# Reading a nanobody's interface with ribosomal protein S17

The target is 30S ribosomal protein S17 from a Thermoproteota archaeon, and the binder is a 123-residue nanobody. Nothing here is measured in a lab: both the structures and the effects of mutations are computed predictions.

Target sequence: MSSAERPKYEVKVIRLERAVRTRKEVKEKVKEMLGSSVVRKFSKDAVDCPVLGKRVSFVECYVCPNFIRRFKGVVHCRGEPISSSEE

Starting design: QVQLQESGGGLVQPGGSLRLSCAASGFTFSNYLVYWVRQAPEKGLEWVSTIDKGGDDEYYKDSVKGRFTVSRDNAKNTLYLQMNSLKPEDAAQYYCAKLDRESYTSYSFSTSRGQGTQVTVSS

Predicted starting complex, target first:
Amino acid sequence: MSSAERPKYEVKVIRLERAVRTRKEVKEKVKEMLGSSVVRKFSKDAVDCPVLGKRVSFVECYVCPNFIRRFKGVVHCRGEPISSSEE
Amino acid sequence: QVQLQESGGGLVQPGGSLRLSCAASGFTFSNYLVYWVRQAPEKGLEWVSTIDKGGDDEYYKDSVKGRFTVSRDNAKNTLYLQMNSLKPEDAAQYYCAKLDRESYTSYSFSTSRGQGTQVTVSS
Repeated sequence: MSSAERPKYEVKVIRLERAVRTRKEVKEKVKEMLGSSVVRKFSKDAVDCPVLGKRVSFVECYVCPNFIRRFKGVVHCRGEPISSSEE
Repeated sequence: QVQLQESGGGLVQPGGSLRLSCAASGFTFSNYLVYWVRQAPEKGLEWVSTIDKGGDDEYYKDSVKGRFTVSRDNAKNTLYLQMNSLKPEDAAQYYCAKLDRESYTSYSFSTSRGQGTQVTVSS
């Protein structure tokens, strides 16, 4: 298996006391792709996203185009701008 | 053009094994989440297994854990599903799918999938 892609950012996963709010559409898509148990397993995980400049749920981070992998509690992130248009 | 082409299906007896492949083209394979779903006659699509972009984390439907192994080879643009200890309830059309990224910022997710490969399990 190749895992050679180098991230621009390495972002620590933060385990919180309470479930992180995640948009319904993201939860539903992740359930379709990974099953409900994965959504529940990561429901209290968040990252301080350097691209968006705010805290997001790990579930939202997982489906981001910039997500490469989660390794030993750290997200490897491409760090590219997230466009609001489909140009 | 995005293309996903499944292969490796067939007829096996209960307890038998098959290895499915999904050849991908038309996109940068390593940038996308890819996963297996299946559909039996008169049933909806059912999620089976997912592997992350780097091939490090694997996720499985509970009923296939320990019997199925998902893997990916990003250098060959290929997703695999090794299916062991097959049961009649595993019989289905198996599809590989990818999450399309164009809709991420609008949260209007879509997926692409291939035409599938048939797995038949009969005694």

Numbering runs sequentially along each chain, without an antibody scheme. The starting binder gathers L33, Y35, W47 and L99 around M33, on a target helix, while its W47 and T50 hydrogen-bond to that methionine's backbone. In CDR2, Y59 rests against target L34, V38 and F42, K53 bonds to the backbone of a target loop, and D56 forms a salt bridge with target R69. CDR3 lays Y107 and F109 against target V26, and Y104 against target V63.

## 1. T50->D/D52->L

Swapped into the starting design, T50->D/D52->L is predicted to impair binding severely. No reliable pose emerges, so the new contacts are unknown. Binder T50 normally sits against target L34, and burying a charge there may be costly, though the mutation at 52 could also contribute.

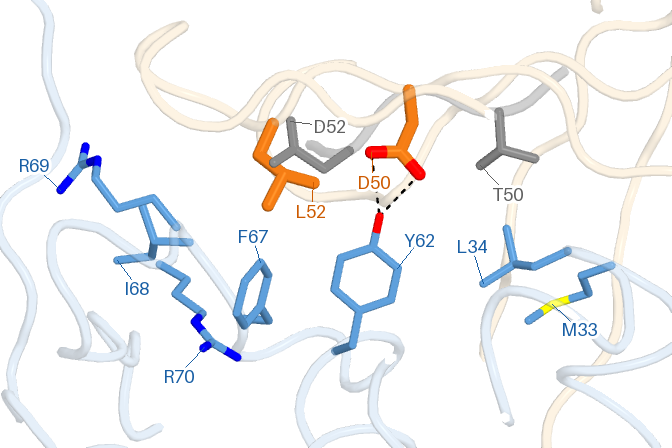
T50->D/D52->L near target M33, L34, Y62 and R69, with old side chains gray, new ones orange and target residues blue. Throughout, dashed lines are the polar contacts of just the one model drawn; only those that persist from model to model count as bonds in the text.

## 2. G55->L/E102->Y

The binder with G55->L/E102->Y is predicted to outbind the start by a wide margin. Neither original residue has a steady contact. Now L55 in CDR2 meets target F42, F58 and Y62, while Y102 in CDR3 meets target V63, and the pose shifts. Either mutation could help by covering hydrophobic surface. This candidate becomes the running best.

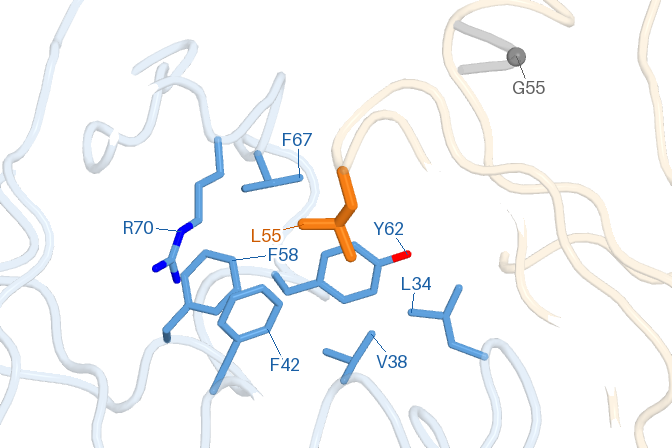
G55->L near target F42, F58 and Y62, with the old binder laid onto the new pose.

## 3. L55->G/Y107->G

With L55->G/Y107->G included, the binder is expected to outbind the running best. Position 55 gives up its aromatic neighbours, and 107 goes from resting on target R23 and V26 to grazing them. The pose moves again, restoring binder L33's contact with target Y62. Smaller residues may let the loops settle better, though the contacts don't clearly explain the gain. Both glycines carry forward.

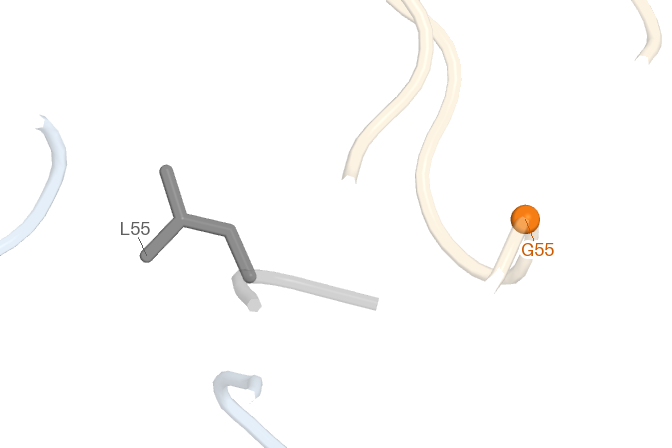
L55->G with the old binder laid onto the new pose, and no target residue close enough to draw.

## 4. Y35->W

Swapped into the running best, Y35->W leaves predicted binding about the same. Either ring at this CDR1 position lies against target M33, so the larger one apparently adds little. Y35 stays.

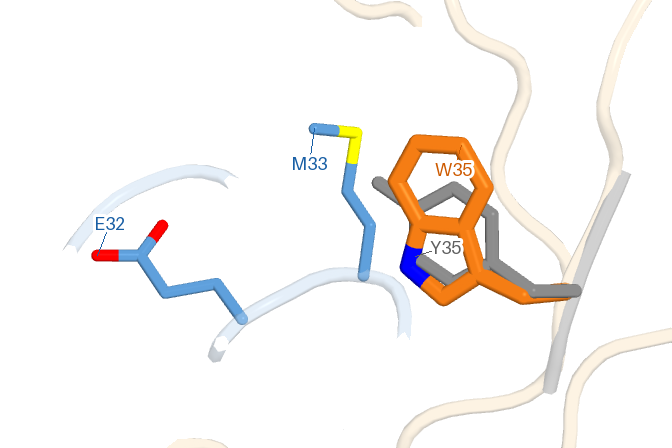
Y35->W beside target E32 and M33.

## 5. L99->E/F109->L

The binder with L99->E/F109->L is predicted to fall far short of the running best. In a shifted pose, position 99 loses target V63 and only brushes M33. Position 109 keeps target K29 but loses V26, V30, M33 and V63. A charge and a smaller side chain probably leave CDR3 covering this greasy patch poorly.

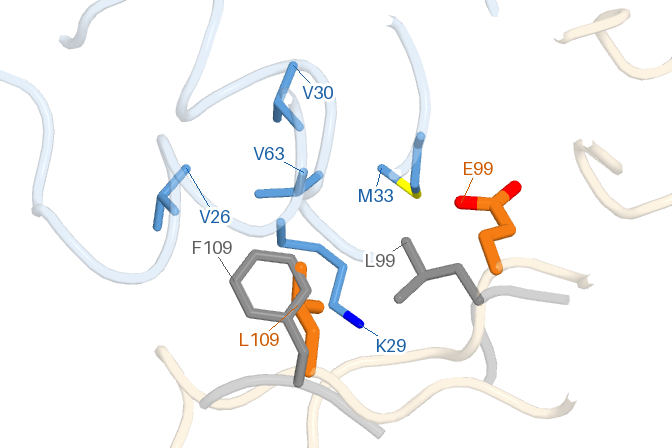
L99->E/F109->L among target V26, K29, V30, M33 and V63.

## 6. N31->F/Y35->W

With N31->F/Y35->W included, predicted binding tracks the running best closely. Binder position 31 only skims target R78, before and after. W35 keeps the contact with target M33 and adds a hydrogen bond to the target's E32 backbone, without evident benefit. Neither mutation is kept.

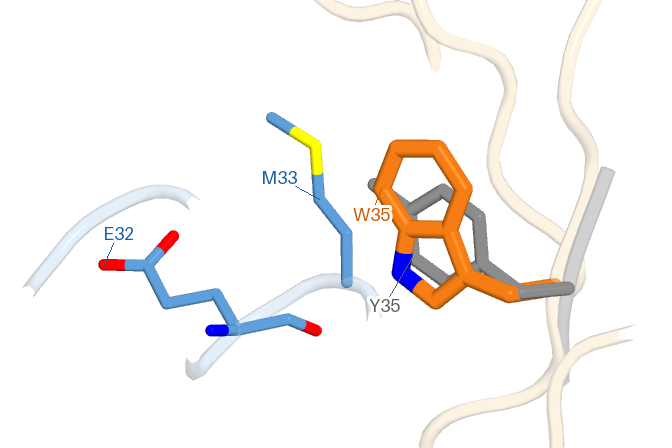
Y35->W with target E32 and M33.

## 7. D56->G

Introduced into the running best, D56->G boosts predicted binding. By now D56 has no steady partner, and G56 merely grazes target R69. The gains are nearby: binder T50 meets target Y62, while binder D52 hydrogen-bonds to that tyrosine and touches target F67. Glycine's flexibility may let CDR2 seat more closely. This is the new running best.

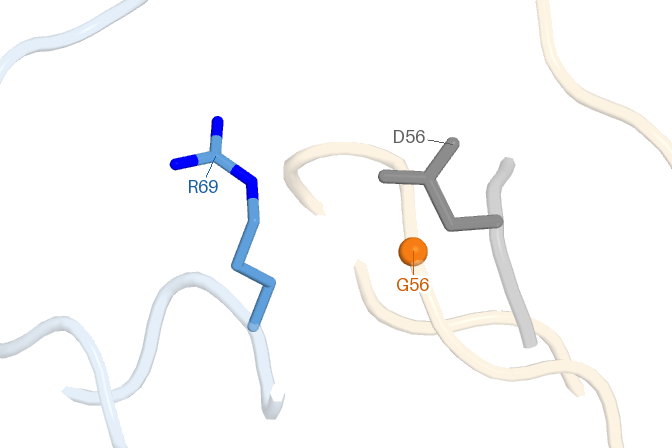
D56->G beside target R69.

## 8. Y35->P

The binder with Y35->P is predicted to underperform the running best badly. Proline still touches target M33 and adds L34, but the pose shifts, and binder W47 and T50 lose their hydrogen bonds to the methionine's backbone. Proline lacks both an aromatic ring and a backbone NH, so it may distort this face of the nanobody.

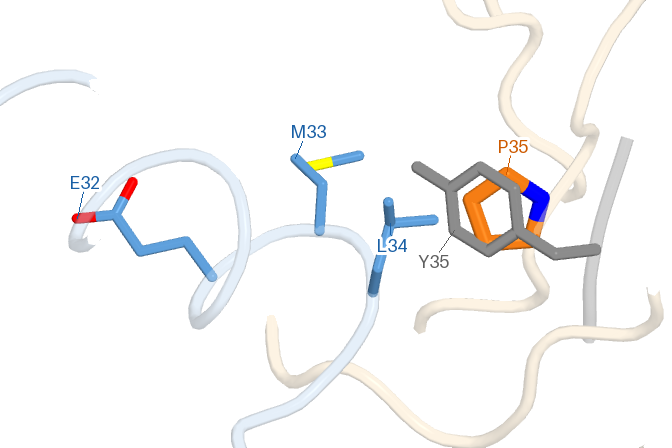
Y35->P near target E32, M33 and L34.

## 9. D57->Y

Carrying D57->Y, the binder is expected to stay level with the running best. The tyrosine leans on target R70, which the aspartate hardly reaches. That extra CDR2 contact brings no clear advantage, and D57 stays.

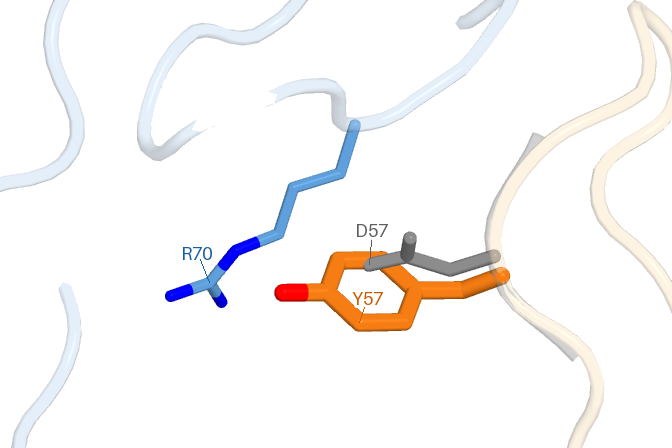
D57->Y beside target R70.

## 10. Y59->W/G107->A

Swapped into the running best, Y59->W/G107->A sharply impairs predicted binding. W59 keeps target V38 and F42 but trades L34 and Y62 for K41, and binder T50 and D52 lose contacts too. A107, like glycine, hardly touches the target. Tryptophan may be too bulky here, but its effect isn't isolated.

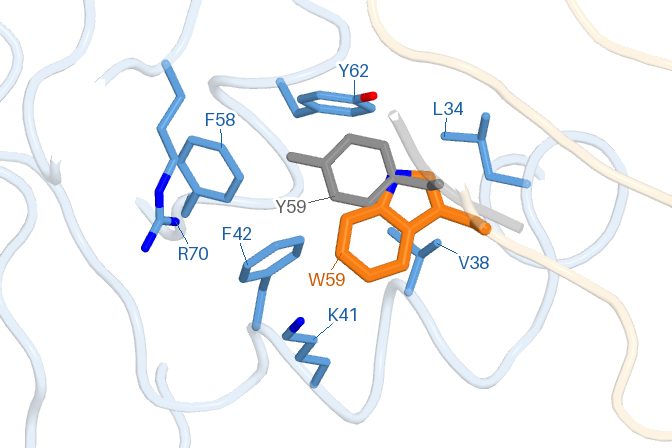
Y59->W among target L34, V38, K41, F42 and Y62.

## 11. N31->S/G107->Y

The binder with N31->S/G107->Y is predicted to trail far behind the running best. Serine loses the hydrogen bond that N31 now makes to target R78. Y107 presses against target R23, while binder Y104 loses its bonds to target R23 and K54. Either the shorter polar residue or the added CDR3 bulk could be responsible.

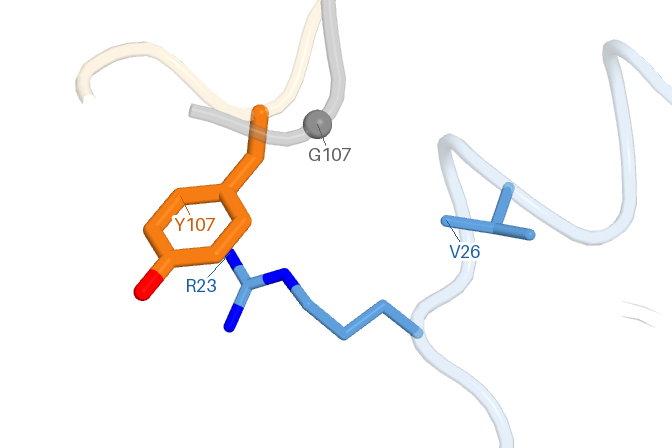
G107->Y near target R23 and V26.

## 12. D52->W/Y102->K

With D52->W/Y102->K included, expect much weaker binding than the running best. W52 lies against target Y62 and F67 but lacks aspartate's hydrogen bonds to Y62 and the R70 backbone. K102 gives up tyrosine's bond to target R23 and its contacts with V26 and V63, and the pose shifts. Both loops appear to lose an anchor.

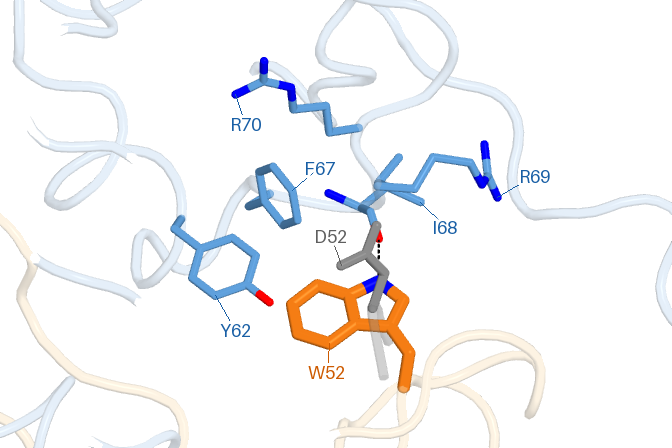
D52->W near target Y62, F67, R69 and R70.

## 13. Y59->M/S103->T

Placed in the running best, Y59->M/S103->T weakens predicted binding. Methionine retains target L34, V38 and Y62 but misses F42, while binder position 103 has little contact either way. Losing a contact between aromatic rings is a plausible cause, though the pair leaves that uncertain.

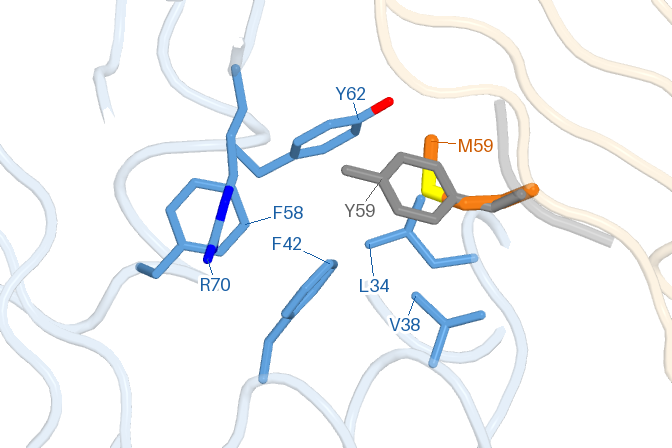
Y59->M among target L34, V38, F42 and Y62.

## 14. G55->S/R101->G

The binder with G55->S/R101->G is predicted to underperform the running best heavily. S55 loses glycine's backbone hydrogen bond to target R69, and binder T50 and D52 shed contacts. Position 101 loses only a glancing touch on target E87. A reshaped CDR2 turn or a floppier CDR3 could explain the drop.

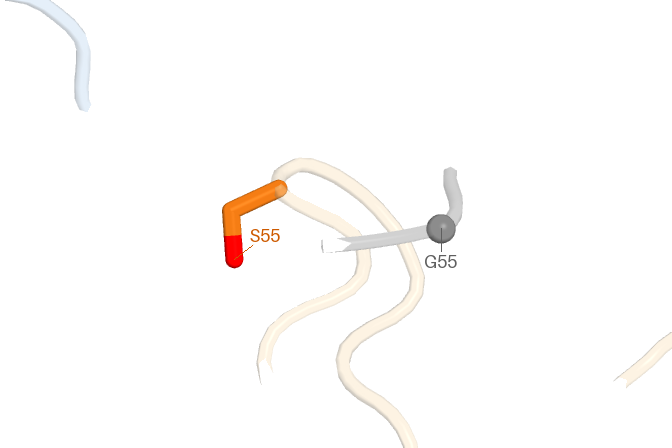
G55->S with the old binder laid onto the new pose, and no target residue near enough to show.

## 15. L33->F/Y35->F

With L33->F/Y35->F in place, predicted binding falls far below the running best. Binder F33 keeps target Y62 but moves from M33 to L34, while binder F35 stays on the methionine. Binder T50 and D52 lose their hold on target Y62. A ring at 33 may crowd the site, although the missing hydroxyl at 35 could matter too.

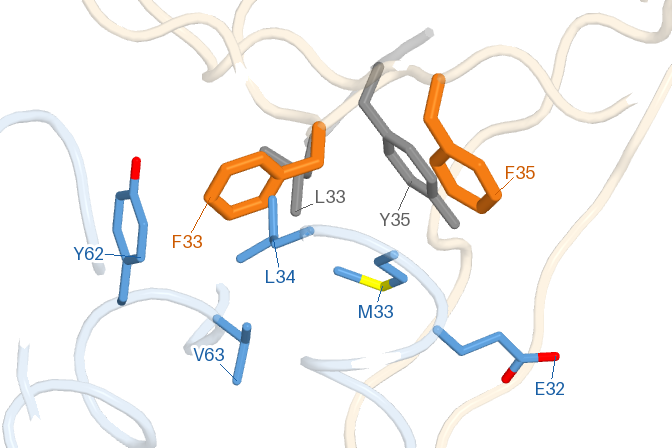
L33->F/Y35->F near target M33, L34 and Y62.

## 16. L33->Y/L99->Y

Swapped into the running best, L33->Y/L99->Y greatly impairs predicted binding. Both leucines normally flank target M33, where larger, more polar tyrosines may not fit. There is no dependable pose to check that idea against.

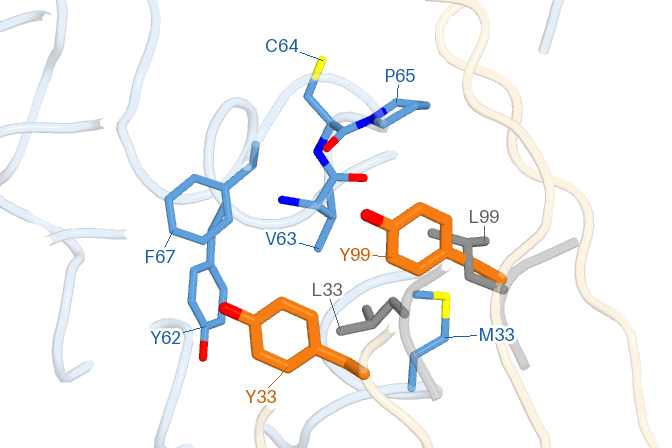
L33->Y/L99->Y near target M33, Y62 and V63.

## 17. G54->F/G107->W

The binder with G54->F/G107->W is expected to bind far more weakly than the running best. F54 touches target E5 and I68, and W107 covers target R23, V26 and E60. However, binder 54 loses its backbone bonds to target I68 and R69, and binder G55 loses its own to R69. The added bulk seems a poor trade for close backbone contact.

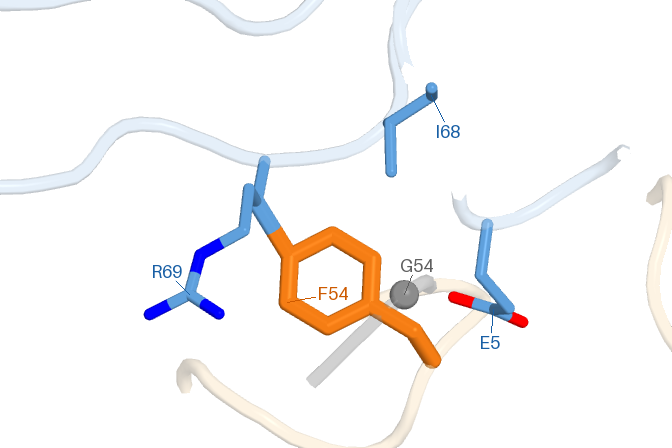
G54->F beside target E5, I68 and R69.

## 18. G55->D/T105->Q

With G55->D/T105->Q included, the binder is predicted to lag far behind the running best. D55 loses the backbone bond to target R69 and, despite its charge, forms no steady salt bridge in return. Q105, like threonine, only skims the target. The contacts point toward CDR2, without ruling out position 105.

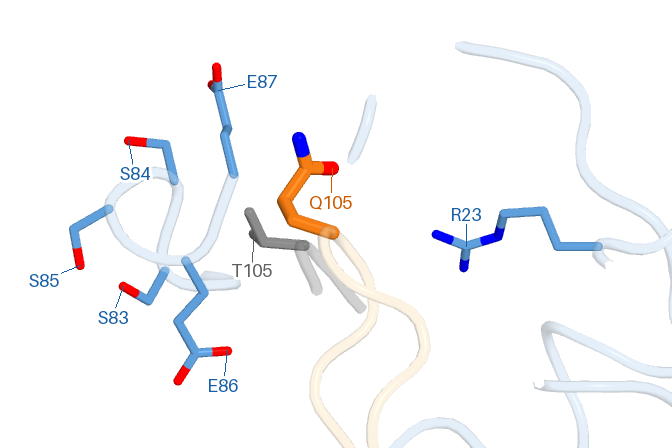
T105->Q near target R23, S83, S84 and E86.

## What this target wants

The best design overall is candidate 7, which differs from the start by D56->G/E102->Y/Y107->G and is predicted to bind far better, with a confidently modelled interface.

Final design: QVQLQESGGGLVQPGGSLRLSCAASGFTFSNYLVYWVRQAPEKGLEWVSTIDKGGGDEYYKDSVKGRFTVSRDNAKNTLYLQMNSLKPEDAAQYYCAKLDRYSYTSGSFSTSRGQGTQVTVSS

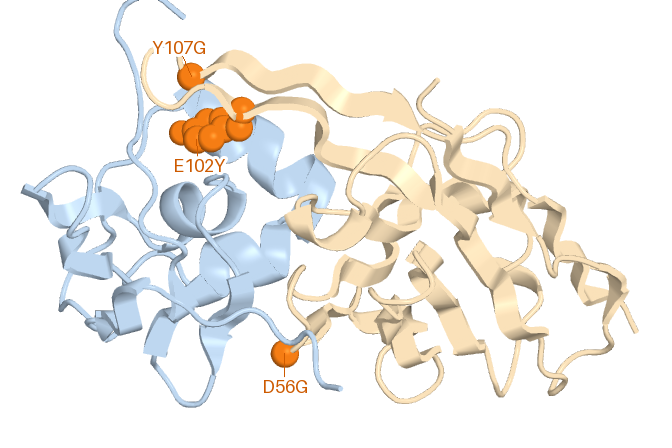
The final complex, with the target pale blue, the binder pale orange and side chains that differ from the start as orange spheres.

The predictions favor a snug hydrophobic collar around target M33, built from binder L33, Y35, W47, L99 and F109, with W47 and T50 bonding to the methionine's backbone. Position 35 accepts tyrosine or tryptophan, but proline fares badly. Candidates that put charge at 50 or 99, or rings at 33 or 99, also fall sharply. At binder 59, tyrosine seems best suited to target L34, V38, F42 and Y62.

Along target C64 to R70, they favor close polar contact: binder D52 and K53 supply hydrogen bonds, and glycines at 54 to 56 appear to let the backbone approach. Leucine at 55 does feature in an improved candidate, in a different pose. Nearby, binder N31 bonds to target R78.

In CDR3, they favor tyrosines at 102 and 104, which combine packing with hydrogen bonds to target R23 and K54, and glycine over anything larger at 107. Most of these preferences rest on paired mutations or contacts alone, so they are inferences. Together they argue against adding bulk or buried charge that disturbs the existing hydrogen bonds.